# Mutating a minibinder against a DUF2958 protein

The target was a DUF2958 domain-containing protein from Bacillota.

Target sequence: MKLITKELEKLFEKYPIGSQDGLAGKAKVIAKFFNPTGVGTWIITEGNKLENGDYEMFGYCHLGDDEMAELGYVMLSELENLKLPFGLKVERDLYMPKDCDLIQAMKTTGITPPSYMLEDYEKEQNNDNMDYDY

Starting binder sequence: MRSDEEVLEELRRYLEEHRESLRRIAREGLKMPEEEAVRLIALIKVRRLRGKVPKELIRRVEELVREVVR

In silico complex, binder last:
């Protein structure tokens, strides 16, 4: 099953690895991949297309344990090659809101965002509301 | 940048520290064979530790995973 579409290819071009450094929970989500048979969620915010056609992706990887969950790198081919029960495969969430940020995606997934990410997120929300005078 | 040996030693320590959780996650959460689940988690971790991970290091990570889950 192909996890990448032409729309996602354009999003990866817009958000290469490194492009959202410093945004933390405000980083825009490219895609959410998930295990349909249990736990396992990859919320992707950045990615590079490699010469062999694979994708190196960066995002929040929550594989069923809050303590072990972290921002990390995963290859698209590694997700495509996972063998799940009943011949099932990793799927892409088709109902993610457009322009969703990482914190929003975590909350809609039922993942509690880590405290450090929530603290920065609230500061940046306040900065986004600053008045501009000319 | 950390050497391959430093990364593999830190990865081994991490996987052994979490071994009980990894068994639970594999069987009850991810619902996949323990070796496959641990491999997935190990690759995410080693890429965080090293960044660019050449094919030879991936093979060594896979060997380490097999050792830890046995």
């Amino acid at each position: 099953m192909k996890l990448i579409t032409k729309e996602l290819e354009k999003l990866f071009e817009k958000y290469p690895i490194g492009s959202q450094d410093g945004l933390a929970g405000k980083a825009k989500v490219i895609a959410k991949f998930f295990n349909p048979t249990g736990v396992g969620t990859w919320i992707i915010t950045e990615g590079n297309k490699l010469e062999n056609g694979d994708y190196e992706m960066f995002g929040y990887c929550h594989l069923g344990d809050d303590e072990m969950a972290e921002l990390g790198y995963v290859m698209l081919s590694e997700l495509e090659n996972l063998k799940l029960p009943f011949g099932l495969k990793v799927e892409r969430d088709l109902y993610m809101p457009k322009d969703c940020d990482l914190i929003q995606a975590m909350k809609t997934t039922g993942i509690t965002p880590p405290s450090y990410m929530l603290e920065d997120y609230e500061k940046e929300q306040n900065n986004d509301n600053m008045d501009y005078d000319y | 940048m950390r050497s391959d040996e430093e990364v593999l030693e830190e990865l081994r320590r991490y996987l052994e520290e979490h071994r009980e959780s990894l068994r639970r996650i594999a069987r009850e959460g991810l619902k996949m064979p323990e070796e496959e689940a641990v491999r997935l988690i190990a690759l995410i971790k080693v890429r965080r530790l090293r960044g660019k991970v050449p094919k030879e290091l991936i093979r060594r990570v896979e060997e380490l995973v097999r050792e830890v889950v046995r």

All structures and outcomes here were computed rather than measured, with each effect judged by comparing predicted interfaces.

## Trial 1: I to M at position 44, R to H at position 47

These mutations in the binder's second helix lowered predicted affinity sharply relative to the parent, the best design so far. M44 kept isoleucine's contact with target C61 and added V74. H47 still lay against target Y73, but lost arginine's contact with M75 and its salt bridge to E78. Histidine is shorter and mostly uncharged, making it a plausible culprit, although neither mutation was tested alone.

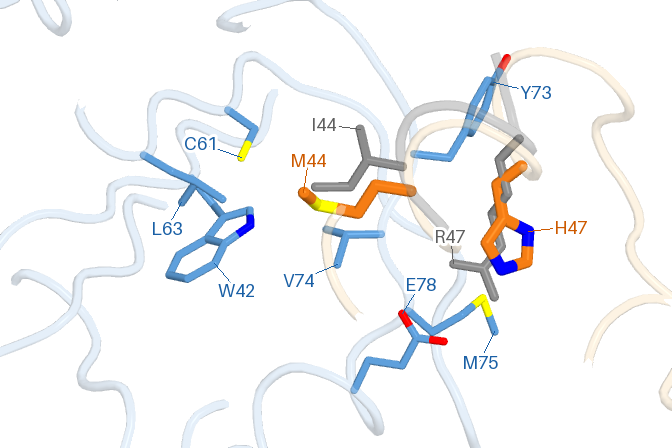
I to M at position 44 and R to H at position 47 near target C61, Y73, M75 and E78, with old side chains gray, new ones orange and target residues blue. In every panel, a dashed line is a polar contact in that particular model; the description keeps to bonds found in a majority of the models.

## Trial 2: Y to F at position 14, L to F at position 30

With these first-helix mutations, the binder was predicted to grip the target far worse. F14 met target M68, as tyrosine had. F30 kept the contact with target L63 and added V39, but leucine's backbone hydrogen bond to N35 disappeared. Fitting the ring may have displaced the binder's backbone, though the missing hydroxyl at position 14 could also have mattered.

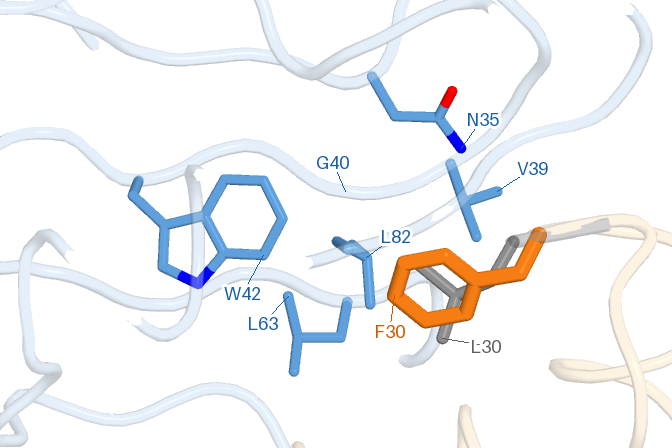
L to F at position 30, beside target N35, V39 and L63.

## Trial 3: R to E at position 47

For R to E at position 47, the computed call was far worse. Arginine had rested on target Y73 and M75 while pairing with E78; with glutamate, the binder could not be placed reliably. Reversing the charge probably turned attraction to E78 into repulsion.

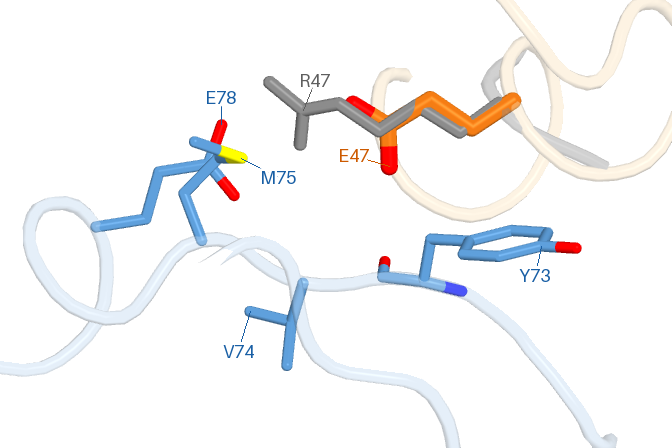
R to E at position 47, with target Y73, M75 and E78.

## Trial 4: G to Y at position 29, K to S at position 31, R to I at position 48

After these mutations, affinity was expected to decrease greatly. In the parent, G29 at the end of the first helix made a backbone hydrogen bond with target V39, and loop residue K31 touched target P85. In the second helix, R48 lay along target L71, G72 and Y73 and hydrogen-bonded to the L71 backbone. The variant had no trustworthy binding arrangement, so the contacts could not show which change was responsible.

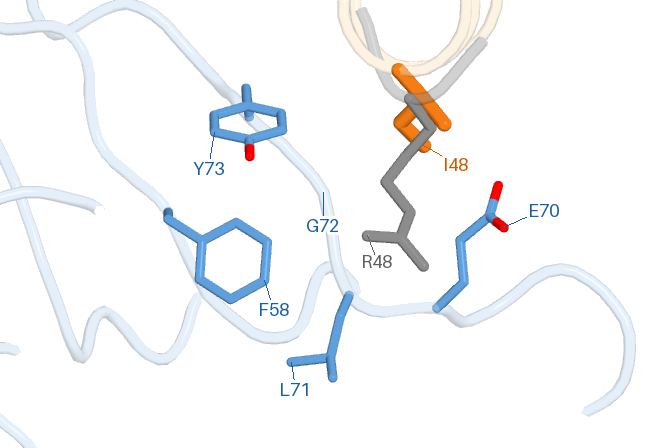
R to I at position 48, with target E70, L71, G72 and Y73.

## Trial 5: M to V at position 32, E to D at position 36, I to V at position 41

This variant's predicted affinity came out ahead of the parent's. All three side chains became smaller. In the loop, V32 only grazed target L82, K83 and L84, whereas methionine had sat against L82. In the second helix, D36 gave up glutamate's contact with target L82 and hydrogen bond to the K83 backbone, while V41 retreated from target L63.

The gains appeared elsewhere: binder S21 hydrogen-bonded to target D65, binder I25 reached target L63, and binder K31 bonded to the target's T37 backbone. Trimming may have let the binder settle more comfortably. The three mutations were carried forward together.

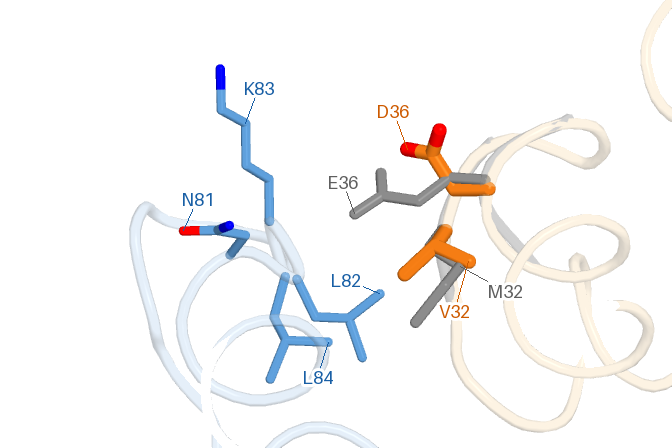
M to V at position 32 and E to D at position 36, near target L82, K83 and L84.

## Trial 6: S to F at position 21, I to V at position 25, R to Q at position 48

Together, these mutations lowered predicted affinity. In the first helix, F21 touched target D65 and M68 but could not supply serine's hydrogen bond, and the shorter V25 kept L63 while losing D65. Q48 preserved the bond to the target's L71 backbone and added one to E70. The binder also lost its backbone bonds to target V39 and N35, suggesting that the first helix sat less well.

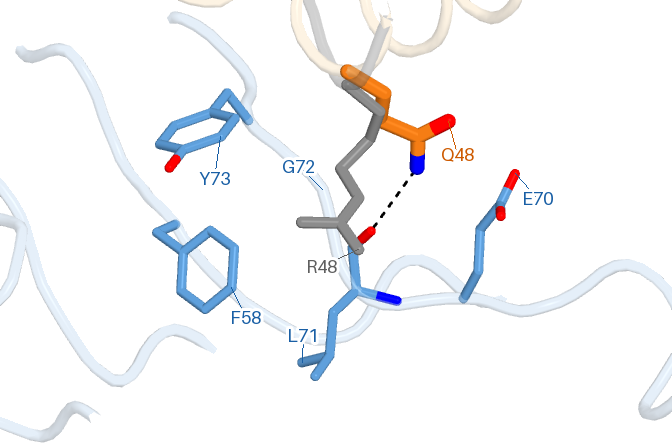
R to Q at position 48, with target E70, L71 and G72.

## Trial 7: I to L at position 25, I to W at position 44, R to M at position 47

With this combination, the modelled grip was far worse. L25 lost contact with target D65. W44 spread beyond target C61 onto E70, L71 and G72, while uncharged M47 held none of arginine's partners. The binder shifted, separating its Y14 and H18 from target M68 and its S21 from target D65. Both tryptophan's bulk and the missing salt bridge could have contributed.

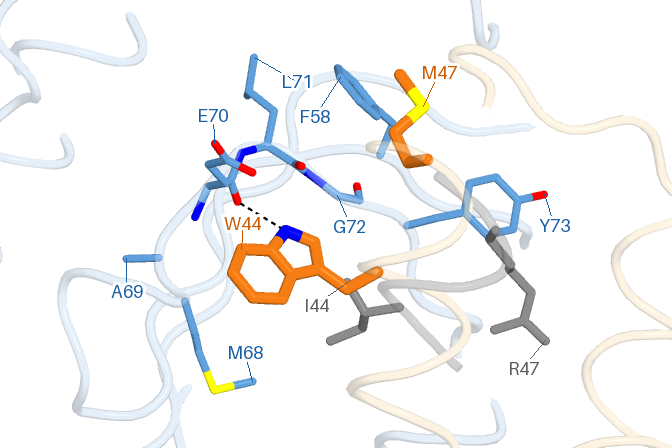
I to W at position 44 and R to M at position 47, near target E70, L71, G72 and Y73.

## Trial 8: L to I at position 30, L to W at position 40, L to F at position 43

The prediction for these mutations was far worse. In the parent, L30 touched target W42 and L63 and bonded through its backbone to N35. From the second helix, L40 also met target L63, and L43 met target E78. No dependable complex emerged for the variant. Two larger rings and altered branching may have crowded this surface.

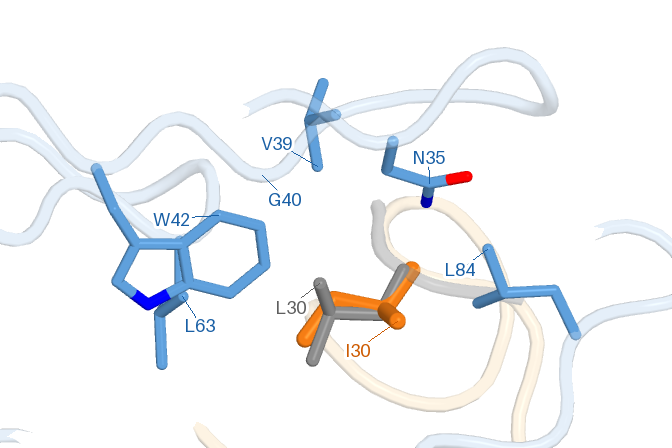
L to I at position 30, with target N35, W42 and L63.

## Trial 9: I to L at position 25, G to A at position 29, K to R at position 31

Following these mutations, affinity was expected to decrease. A29 kept the backbone bond to target V39, and R31 reproduced lysine's contacts with target T37 and P85. The visible losses centred on target D65, which no longer touched binder residue 25 or hydrogen-bonded to binder S21. That cast suspicion on the leucine.

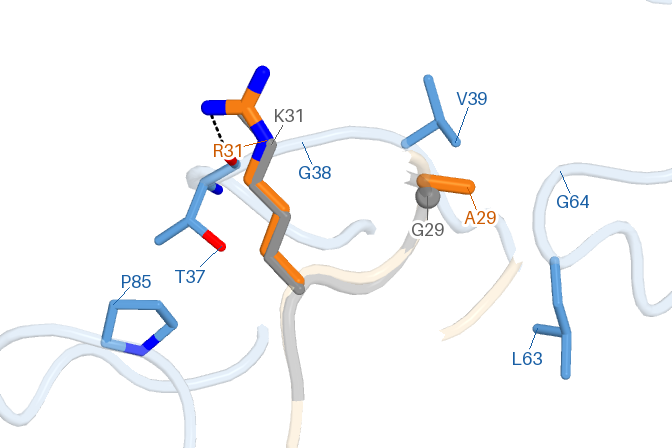
G to A at position 29 and K to R at position 31, near target T37, V39 and P85.

## Trial 10: L to F at position 40

The predicted affinity of the F40 variant came out behind the parent's. Leucine had rested on target L63, while phenylalanine also reached W42, V74, E78, L79 and L82. The broader contact did not explain the decline. The ring might have fitted this largely hydrophobic patch only with strain.

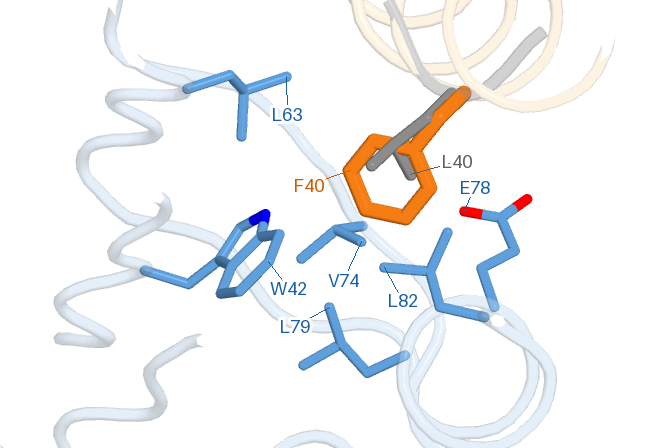
L to F at position 40, among target W42, L63, V74 and L82.

## Trial 11: R to N at position 24, V to M at position 41, K to H at position 45

These mutations reduced predicted affinity. M41 pressed against target L63 and M68, which valine had only brushed, and second-helix H45 turned lysine's faint contact with target E70 into a hydrogen bond. However, first-helix N24 lost arginine's salt bridge to target D65, and binder K31 released the target's T37 backbone. The lost charge pairing may have outweighed the additions.

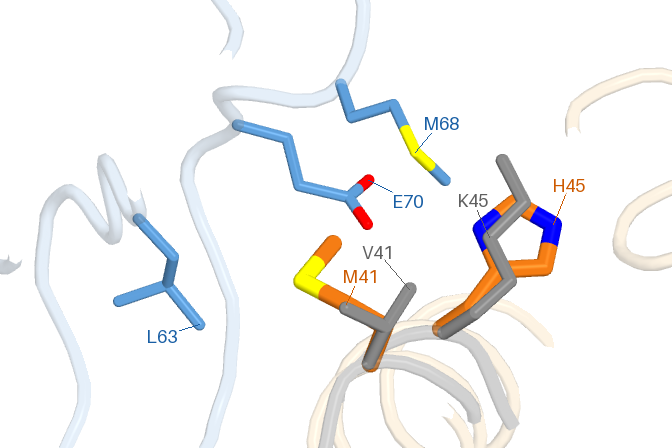
V to M at position 41 and K to H at position 45, with target L63, M68 and E70.

## Trial 12: R to L at position 48

With R to L at position 48, the binder was predicted to grip less well. Leucine lay against target E70, G72 and Y73 but lost arginine's hydrogen bond to the L71 backbone. A hydrocarbon side chain cannot donate such a bond, which probably made it a poorer partner for this strand.

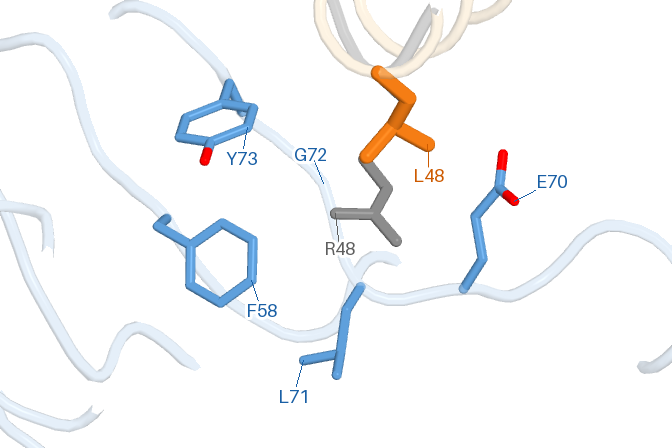
R to L at position 48, with target E70, L71, G72 and Y73.

## Trial 13: L to R at position 43

For L to R at position 43, the computed call was no real difference, so leucine stayed. Arginine kept the contact with target E78 and added a salt bridge. Because binder R47 already paired with E78 in the parent, another positive charge may have offered little.

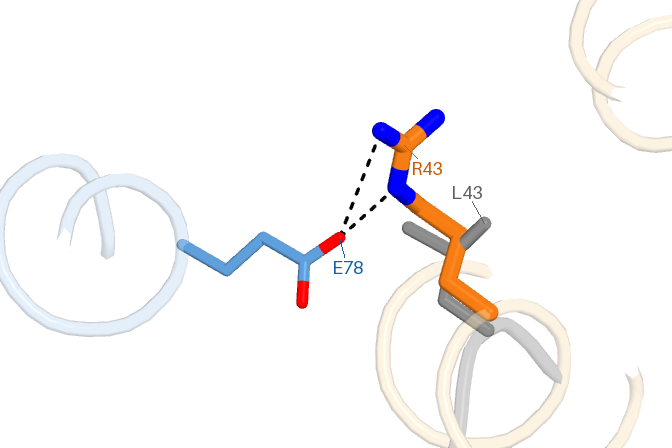
L to R at position 43, beside target E78.

## Trial 14: K to I at position 31

After K to I at position 31, affinity was expected to stay about level. Isoleucine still touched target P85 but dropped the hydrogen bond to the T37 backbone, suggesting that this loop interaction contributed little. The parent kept its lysine.

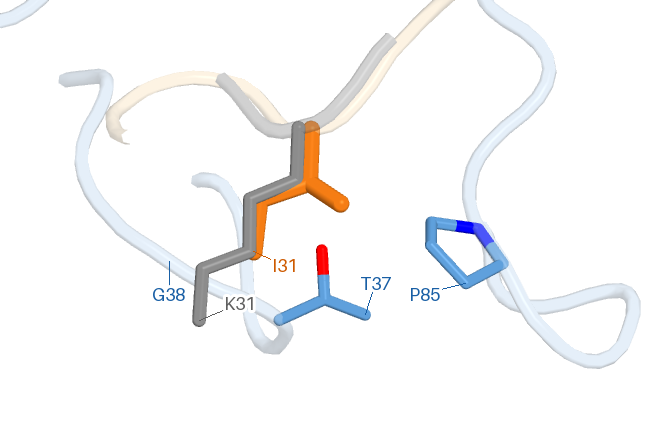
K to I at position 31, with target T37 and P85.

## Trial 15: G to F at position 29, R to K at position 48

This pair's predicted affinity came out ahead of the parent's. F29 preserved the backbone bond to target V39, added one to N35, and laid its ring against V39, L63 and G64, where glycine had offered no side chain. K48 kept the bond to the target's L71 backbone and formed a salt bridge with E70. Binder K31 lost its bond to target T37. Either mutation could have driven the gain, and both entered the new parent.

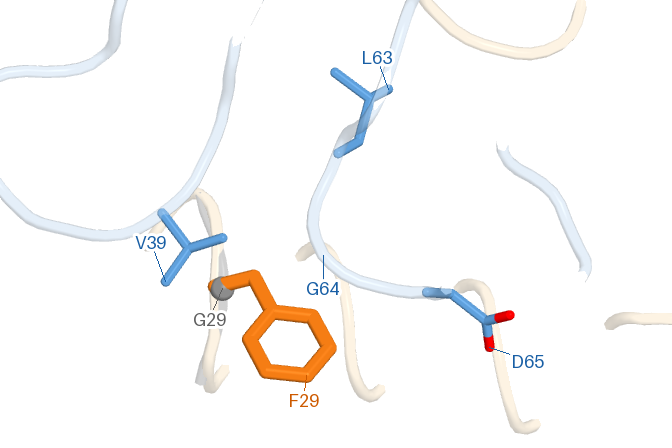
G to F at position 29, with target V39, L63, G64 and D65.

## Trial 16: S to N at position 21, K to R at position 31

These mutations left predicted affinity essentially unchanged and were not kept. N21 retained serine's hydrogen bond to target D65, added one to E67 and touched M68. R31 stayed against target P85 and restored the bond to the T37 backbone. New hydrogen bonds replace bonds to water, which may explain the lack of benefit.

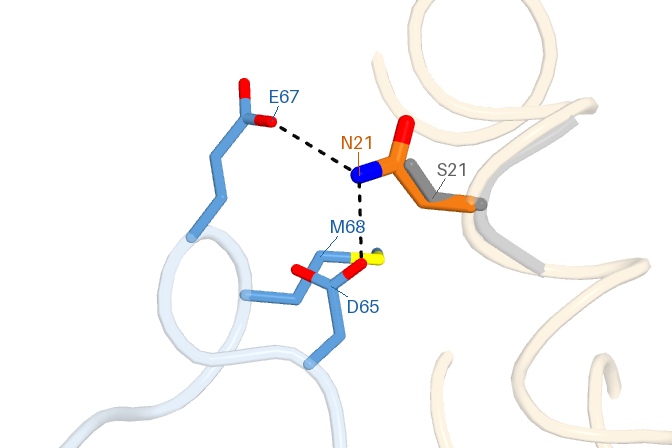
S to N at position 21, with target D65, E67 and M68.

## Trial 17: K to Y at position 48

With K to Y at position 48, the modelled grip was worse. Tyrosine merely skimmed target L71 and Y73, losing both the E70 salt bridge and the bond to the L71 backbone. The rigid, neutral ring apparently could not reach these partners as a flexible, charged side chain had.

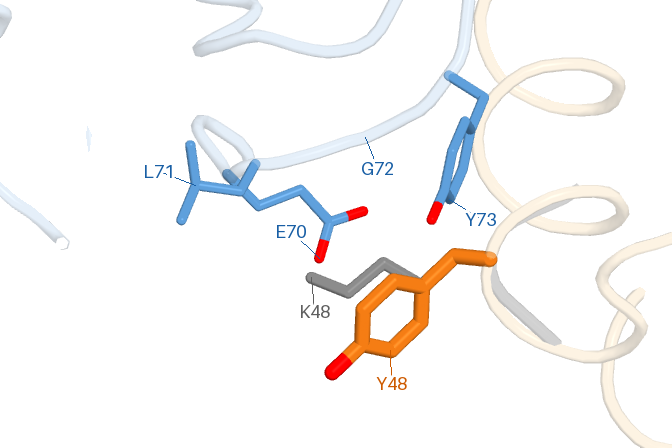
K to Y at position 48, with target E70, L71 and Y73.

## Trial 18: I to S at position 44

For I to S at position 44, the computed call was better. Serine exchanged isoleucine's contact with target C61 for a hydrogen bond to the Y73 backbone. Binder L40 switched from target L63 to L82, while binder F29 gained target D65 and lost its bond to N35. A small hydroxyl side chain probably suited the strand's polar backbone better than a bulky hydrocarbon. S44 was carried forward.

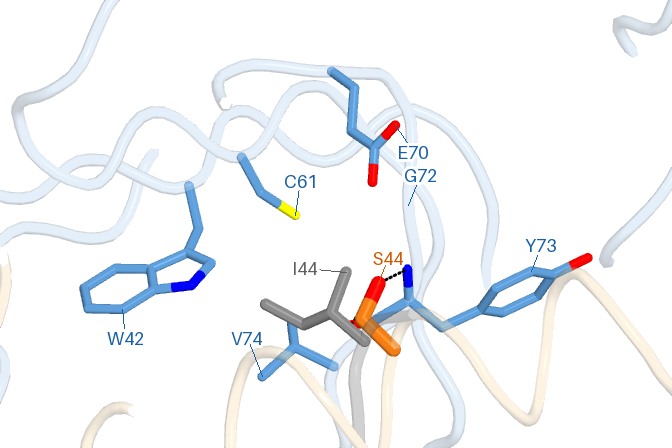
I to S at position 44, with target C61, Y73 and V74.

## Trial 19: I to L at position 25

After I to L at position 25, affinity was expected to decrease. Leucine kept target L63 but lost D65. Binder S21 also lost its hydrogen bond to target D65, as in both earlier variants containing L25, and binder Y14 and S21 parted from target M68. Isoleucine's branching probably helped seat the first helix.

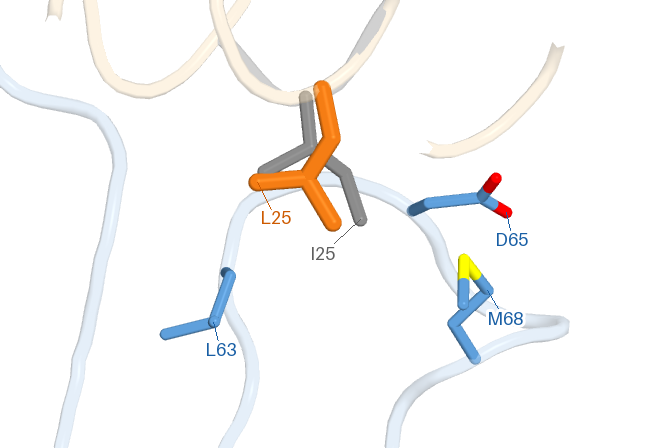
I to L at position 25, with target L63, D65 and M68.

## The final design

The best design came from trial 18, with a confidently modelled interface and far better predicted binding than the start. It carried F29, V32, D36, V41, S44 and K48.

Final binder sequence: MRSDEEVLEELRRYLEEHRESLRRIAREFLKVPEEDAVRLVALSKVRKLRGKVPKELIRRVEELVREVVR

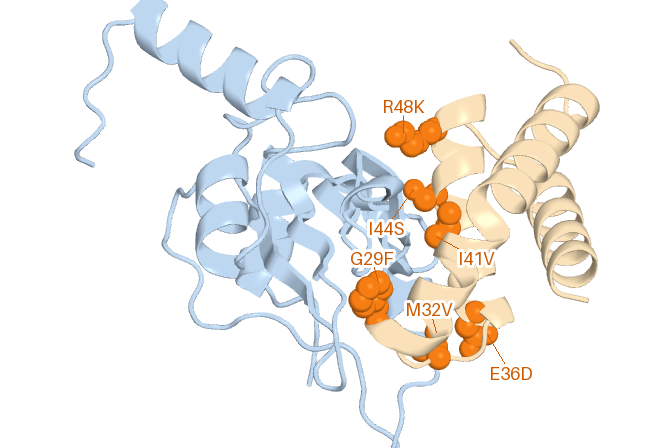
The final complex, with the target pale blue, the binder pale orange and side chains that differ from the start as orange spheres.

## What this target wants from a binder

In the second helix, the predictions favored polar side chains facing the target's E70 to M75 strand and nearby E78. These were arginine at position 47 to pair with E78, a small serine at 44 to bond to the Y73 backbone, and a long, positive residue at 48 to reach E70 and the L71 backbone.

In the first helix, they favored isoleucine at 25 and leucine at 30 against target L63, with backbone bonds from binder positions 29 and 30 to target V39 and N35. Position 21 suited a small polar partner for target D65, while binder Y14, H18 and L22 covered target M68. Phenylalanine at 29 and smaller residues at 32, 36 and 41 were favored only as parts of combinations. Positions 31 and 43 tolerated some variation.

The predictions argued against a negative charge at 47, leucine or tyrosine at 48, leucine at 25 and an aromatic ring at 40. Extra contacts alone did not reliably improve predicted binding.